The target is the HicB-like antitoxin of toxin-antitoxin system domain-containing protein.

Target sequence: MKNYRFSVVIEKDRDGYFAFCPELQGCYTQGDTYEEALENVEDAISLHVKDILEAGEELPEVEFISLTSLEVAV

Starting nanobody sequence: EVQLVESGGGLVQPGGSLRLSCAASGFSFIRSPMSWVRQAPGKGLEWIGRIFTGKATKYNPSLKSLVTISRDNSKNTLYLQMNSLRAEDTATYYCARIPTGQPREPMAFDIWGQGTTVTVSS

A model of the two together, with the target as the first chain:
Amino acid sequence: MKNYRFSVVIEKDRDGYFAFCPELQGCYTQGDTYEEALENVEDAISLHVKDILEAGEELPEVEFISLTSLEVAV
Amino acid sequence: EVQLVESGGGLVQPGGSLRLSCAASGFSFIRSPMSWVRQAPGKGLEWIGRIFTGKATKYNPSLKSLVTISRDNSKNTLYLQMNSLRAEDTATYYCARIPTGQPREPMAFDIWGQGTTVTVSS
């Protein structure tokens, strides 16, 4: 069994928690709590990775992911 | 070819239940978040809800108690269960694939089916 590491972003708004994996196209989910969203995105990642590998595709190679803030004057 | 085909519509009495199906082909269903929308006669489109990869769902708050969205990835099929149907639920129901670039927009779709018509009448 091989372990893979993926990035996860979790965002909170009035409707709950949105979670996604930027390395995997279409890998989004949501939850009513932080923990639920985290569990759901882990499951979503597993399903994506399994399907990619079963299709004979390579996992995406991402060298760098960064989260930063920019100040914009308007 | 990418295709979505809805089925299961028909005539149902008020208070009844109905399950709609959406058969998907030509793309990776497992990797695709999916949505249901409907259009009542003479009205605009109304978002019903979405289902993400796996089983997580999000619903239009006004319909949440009446509907359940599910998926069977082994059959490439999306489902909409509707209960306690009312005359105002008469509409054409569409399944749709959510584009990966705009995952939070309820009405953003890149592919949708021909629709299946549900009529609620006594």

Every structure and every effect on binding described here is a computed estimate, and none has been measured.

The first candidate carries R31→L in the binder (numbered sequentially along the chain) and is predicted to be a poorer binder than the starting design. R31, in CDR1, lies against target H48, D51 and I52 and forms salt bridges with D51 and E57. Leucine offers hydrocarbon surface but no charge to pair with those acids, which probably explains the loss, although this complex cannot be modelled reliably. The start remains the parent sequence, the best design so far, on which each new candidate is built.

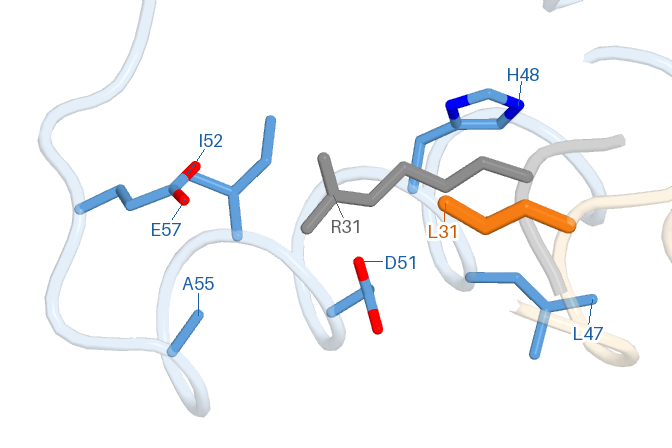
R31→L beside target H48, D51, I52 and E57, with the old side chain in gray, the new one in orange and target residues in blue. In every panel, a dashed line is a polar contact in that particular model; the discussion ignores those that don't recur across predictions.

S28→E together with P103→G is expected to weaken binding. In the parent sequence, S28 in CDR1 hydrogen-bonds to target D51, and P103 in CDR3 rests on target F18 and Y28. Glutamate could repel D51, while glycine gives up proline's ring and rigidity. The candidate has no dependable pose, and neither mutation can be blamed alone.

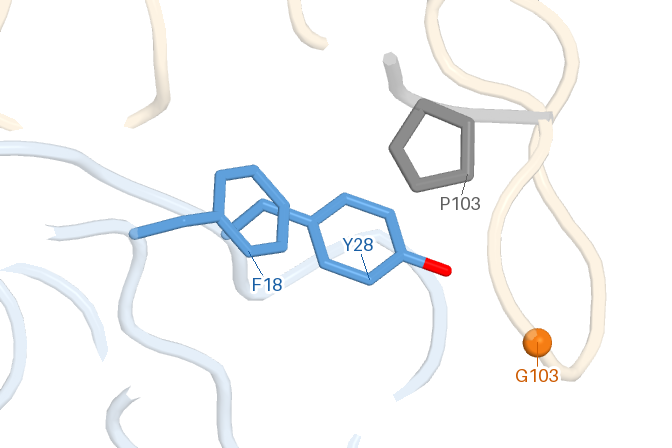
P103→G near target F18 and Y28, with the candidate laid onto the parent's pose.

After R31→E, the binder is predicted to lose affinity relative to the parent sequence. The new contacts are uncertain, but a negative side chain now replaces the positive partner of target D51 and E57, so attraction plausibly turns into repulsion.

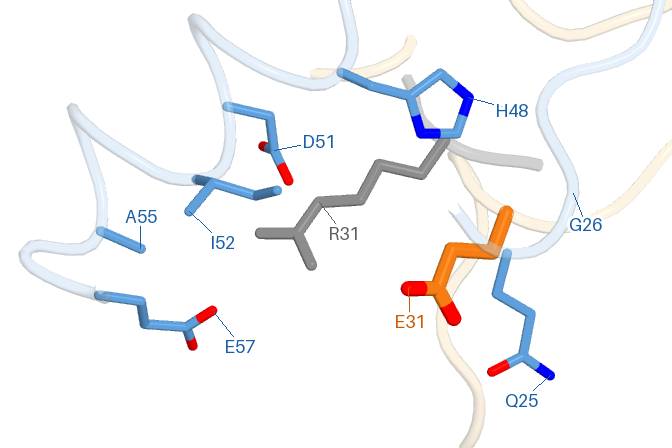
R31→E with target H48, D51, I52 and E57.

G54→K is flagged as probably binding far more loosely than the parent sequence. G54, in CDR2, only grazes D43 and L47 on the target helix. Sparse contact need not mean spare room, since glycine can sit where a side chain would not fit. Crowding by lysine is a reasonable guess, though no trustworthy pose confirms it.

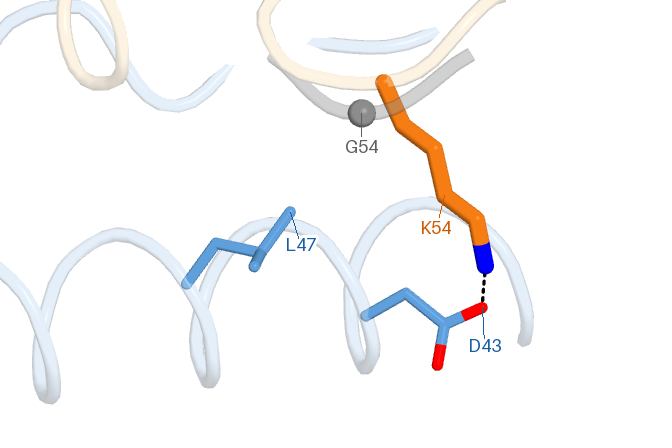
G54→K next to target D43 and L47.

With T100→H in CDR3, the binder is predicted to be on par with the parent sequence. Threonine lies against target Q25 and G26, hydrogen-bonds to Q25 and makes a backbone hydrogen bond with target Y28. Histidine keeps the packing and bonds to the backbone of G26 instead. The exchange of polar contacts appears roughly even, and T100 stays.

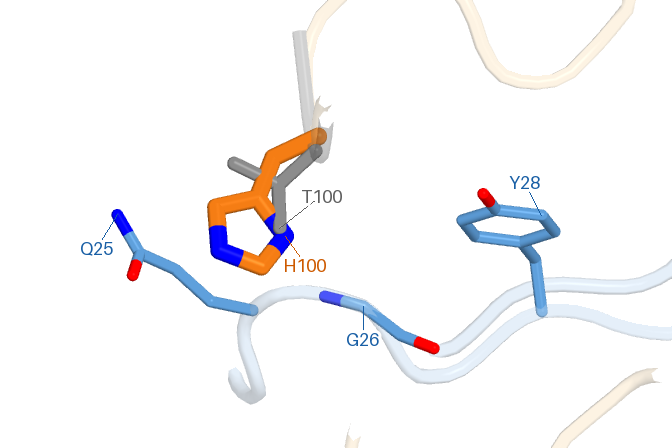
T100→H among target Q25, G26 and Y28.

R31→T is expected to weaken binding. Threonine is polar, but it is short and neutral, so it presumably cannot replace arginine's salt bridges to target D51 and E57 or its reach across H48 and I52. The modelling does not settle where this candidate sits.

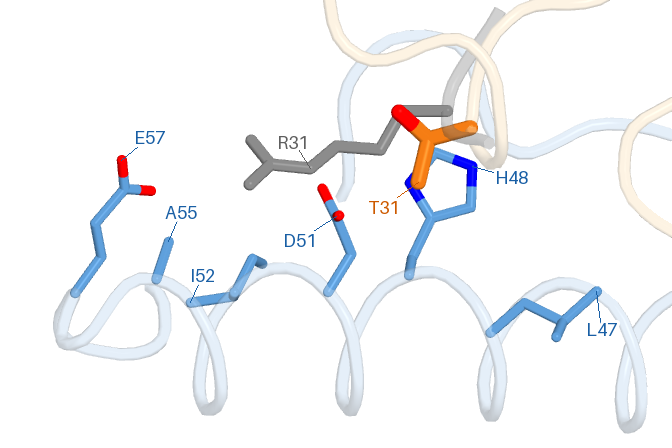
R31→T alongside target H48, D51, I52 and E57.

After I30→K and R31→N, the binder shows a large computed loss in affinity. Both original CDR1 residues lean on target D51, and asparagine removes the charge that R31 pairs with it. A lysine next door evidently does not compensate, suggesting that the placement of the charge matters. With paired mutations and no reliable structure, the loss cannot be divided between them.

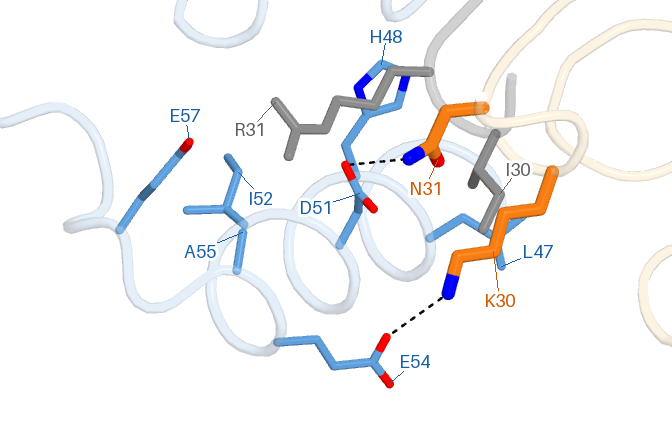
I30→K and R31→N near target H48, D51, E54 and E57.

T53→I comes out of the prediction as probably indistinguishable from the parent sequence. In CDR2, T53 sits against target A44, L47 and H48 and hydrogen-bonds to H48. Isoleucine keeps A44 and L47, gives up H48 and picks up target C27. Nonpolar packing seems to offset the lost hydrogen bond, and the parent sequence is unchanged.

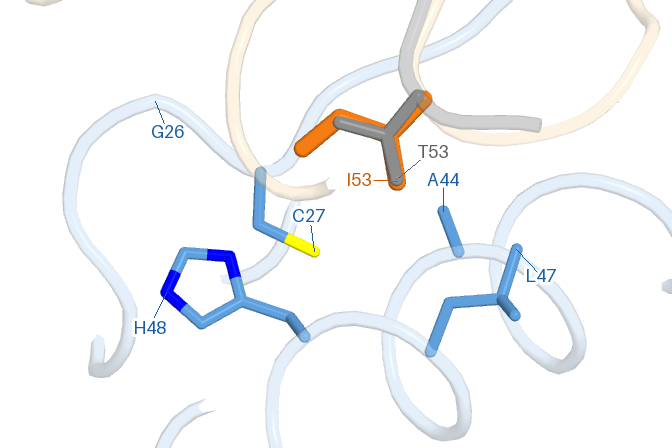
T53→I with target C27, A44, L47 and H48.

Carrying I30→F and T100→L, the next candidate is predicted to be a far poorer binder than the parent sequence. Phenylalanine adds bulk where I30 meets target D51, and leucine removes the hydroxyl of T100, which hydrogen-bonds to target Q25. Either or both could be responsible, and no convincing bound arrangement emerges to distinguish them.

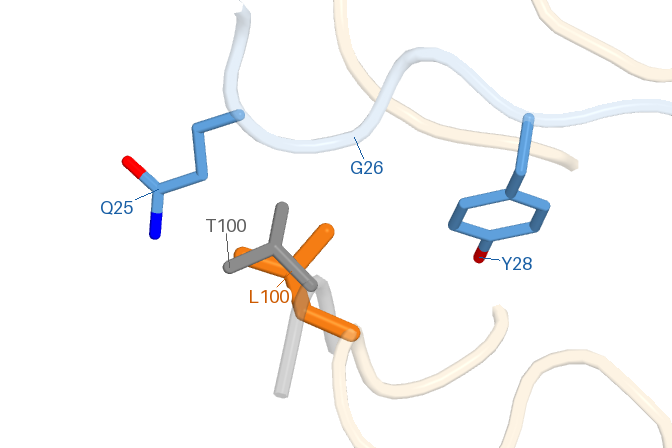
T100→L beside target Q25, G26 and Y28.

R31→K is expected to weaken binding. Lysine preserves the positive charge, yet this candidate cannot be placed on the target with confidence. Charge alone therefore seems insufficient: arginine's longer reach and flat guanidinium group may be what let it engage target D51 and E57 together while lying against H48.

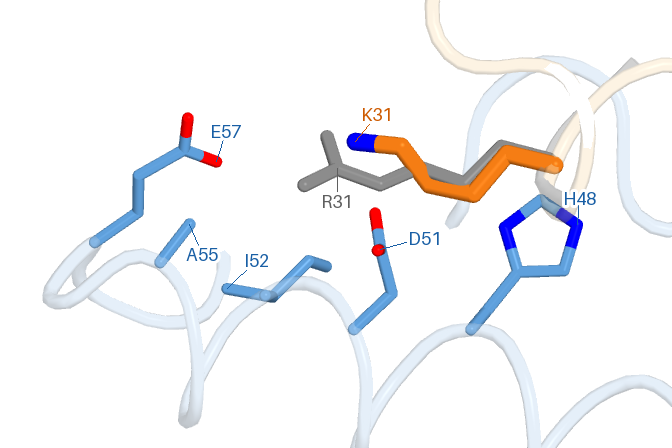
R31→K near target H48, D51, I52 and E57.

After P33→T, the binder is predicted to gain affinity over the parent sequence. P33, in CDR1, rests against target Y28. Threonine retains that contact and adds a hydrogen bond to Y28, which proline's side chain cannot make. The new bond plausibly outweighs the loss of a backbone hydrogen bond between binder T57 and target Q30. This candidate becomes the parent sequence.

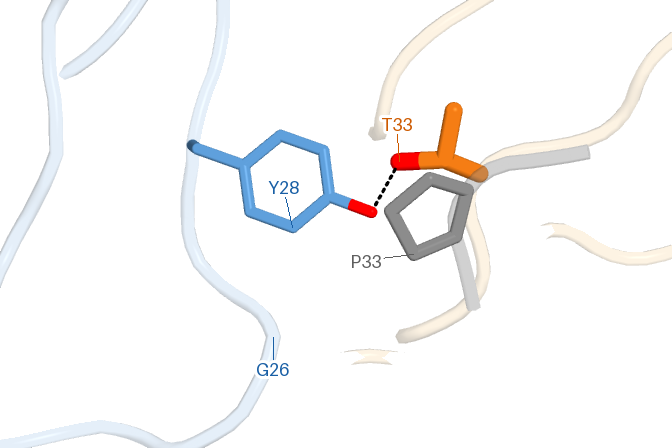
P33→T with target G26 and Y28.

I98→N is flagged as probably tighter than the new parent sequence in the prediction. Both side chains at this CDR3 position only brush target Y28, so direct contact does not explain the gain. Elsewhere, binder P99 gains a backbone hydrogen bond to Y28, and binder K58 gains a hydrogen bond to the backbone of target D15. Asparagine may act indirectly by letting the loop settle differently. N98 is carried forward with T33.

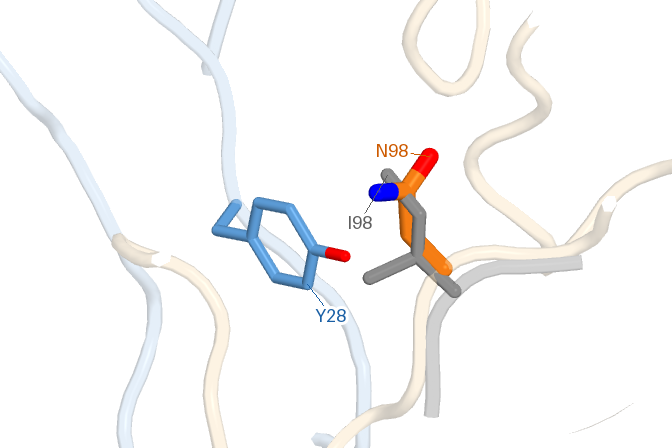
I98→N beside target Y28.

With G54→D, the candidate is predicted to be a far poorer binder than the parent sequence. Aspartate puts a side chain where glycine skims target D43 and L47, and the resulting pose is unreliable. Repulsion from D43 may contribute, but positively charged lysine also fares very badly here. Lack of space, or a backbone shape that needs glycine, better accounts for both.

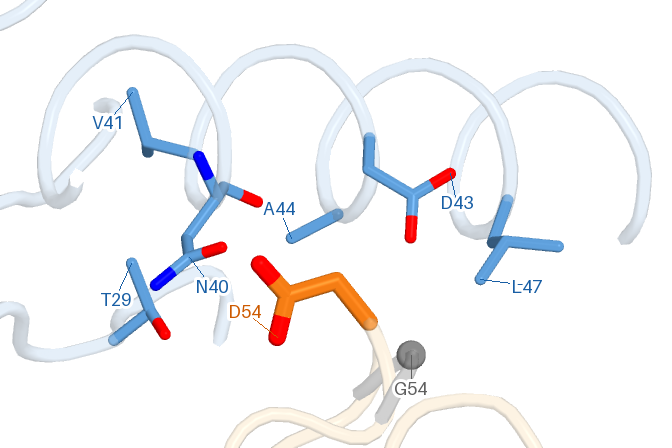
G54→D near target N40, D43, A44 and L47, with the candidate laid onto the parent's pose.

T53→I combined with P99→D is expected to improve binding. I53 again trades target H48 for C27 while staying against A44 and L47. In CDR3, D99 loses proline's backbone hydrogen bond to target Y28 and hardly contacts that residue, and binder T100 no longer packs against target Q25. These contacts do not readily explain the gain. T53→I alone makes little difference on an earlier parent, which hints at a role for D99 or for the combination, but the background has changed and P99→D is not tested alone. Both mutations join the parent sequence.

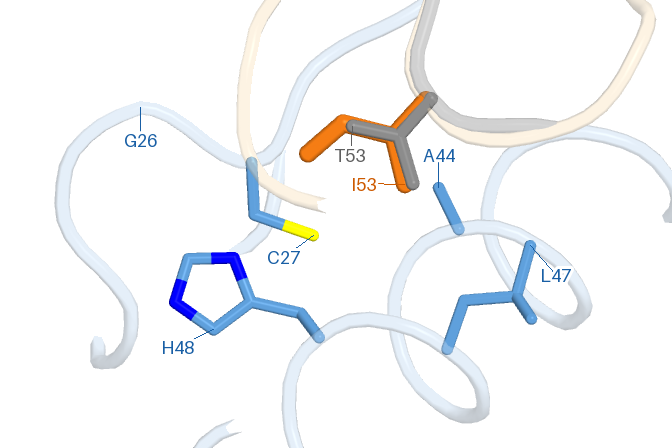
T53→I among target C27, A44, L47 and H48.

After I53→F, the binder shows a large predicted loss in affinity. Isoleucine fits against target C27, A44 and L47, whereas the phenylalanine candidate finds no well-defined placement. Since both threonine and isoleucine are accommodated, this patch probably suits a compact, branched side chain and lacks room for an aromatic ring.

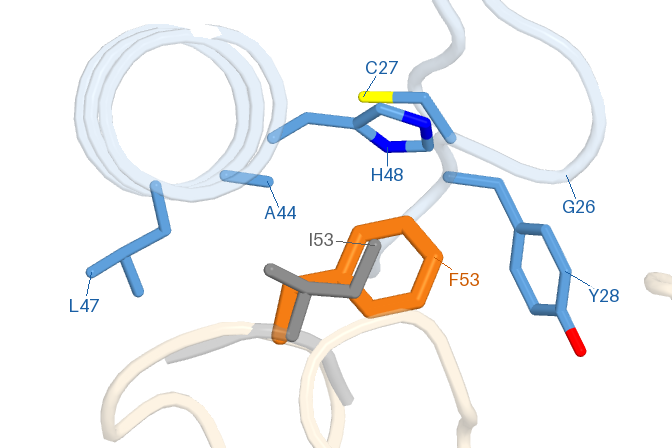
I53→F with target C27, A44, L47 and H48.

R31→Y with I53→T is flagged as probably far looser in modelled binding than the parent sequence. Tyrosine still lies against target H48 and D51 and hydrogen-bonds to D51, but the salt bridges and the contact with I52 disappear. T53 touches target H48 in place of C27, A44 and L47. Binder S28 also loses its bond to D51, and binder T100 its packing against target G26. The disruption seems to spread across the interface, and neither mutation's share is isolated.

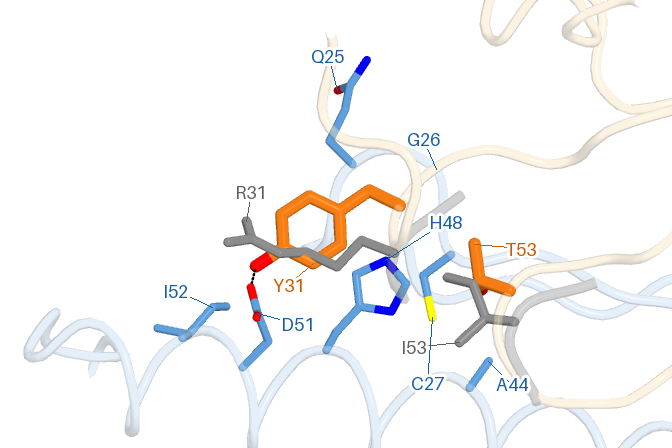
R31→Y and I53→T near target C27, A44, H48, D51 and I52.

With G54→S, the candidate is predicted to be a far poorer binder than the parent sequence. Where glycine just brushes target D43 and L47, serine hydrogen-bonds to target T29 and presses on N40, while binder A56 loses its own contact with N40. New contacts do not guarantee a better design: even this small side chain may push CDR2 out of position. G54 stays.

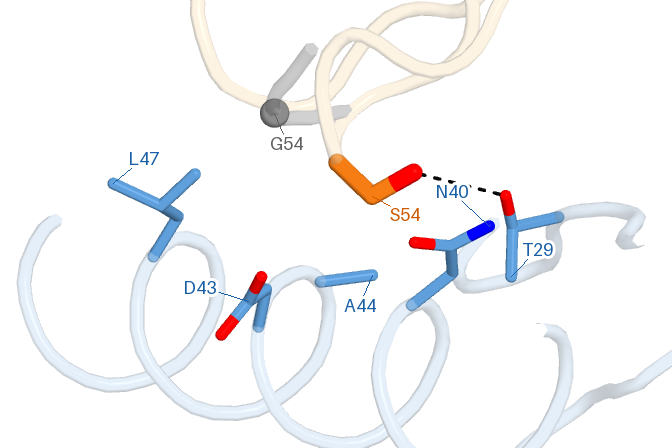
G54→S beside target T29, N40, D43 and L47.

The best design overall carries P33→T, T53→I, I98→N and P99→D. It is predicted to bind far better than the start, and its interface is modelled with confidence.

Final sequence: EVQLVESGGGLVQPGGSLRLSCAASGFSFIRSTMSWVRQAPGKGLEWIGRIFIGKATKYNPSLKSLVTISRDNSKNTLYLQMNSLRAEDTATYYCARNDTGQPREPMAFDIWGQGTTVTVSS

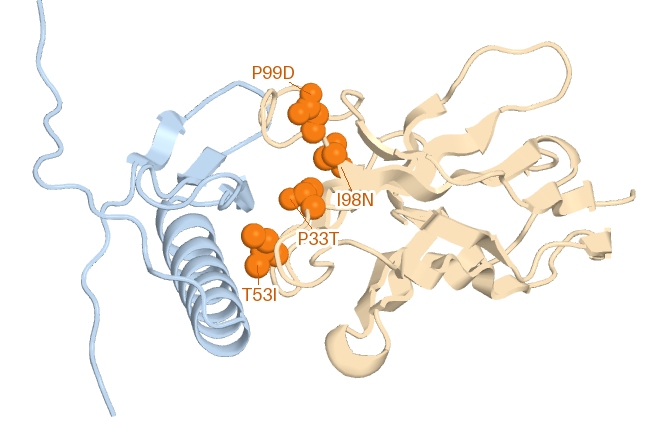
The whole final complex, with the target in pale blue, the binder in pale orange and the side chains that differ from the start as orange spheres.

Against this target, the predictions favor arginine at binder position 31, pairing with target D51 and E57 and lying across H48 and I52, while binder S28 and I30 also engage D51. They favor a small hydrogen-bonding side chain, threonine, at position 33 against target Y28. Binder F52 and P103 pack around that same tyrosine, and P103 and R104 cover target F18. In CDR2, the preference is for a compact, branched residue at 53, with isoleucine meeting target C27, A44 and L47, followed by glycine at 54. In CDR3, the best design has N98 and D99, which contribute little direct contact, and position 100 beside target G26 tolerates threonine or, in the starting background, histidine. Binder R104 with target E11, K58 with target D15 and A56 with target N40 complete the interface, though these binder positions, like F52, are never varied.

The predictions argue against replacing R31, even with lysine, against an aromatic ring at 53, and against adding a side chain at 54, whether positive, negative or small and neutral. Mutations at 28, 30 and 103, and leucine at 100, appear only in losing pairs, so they call for caution without being individually ruled out.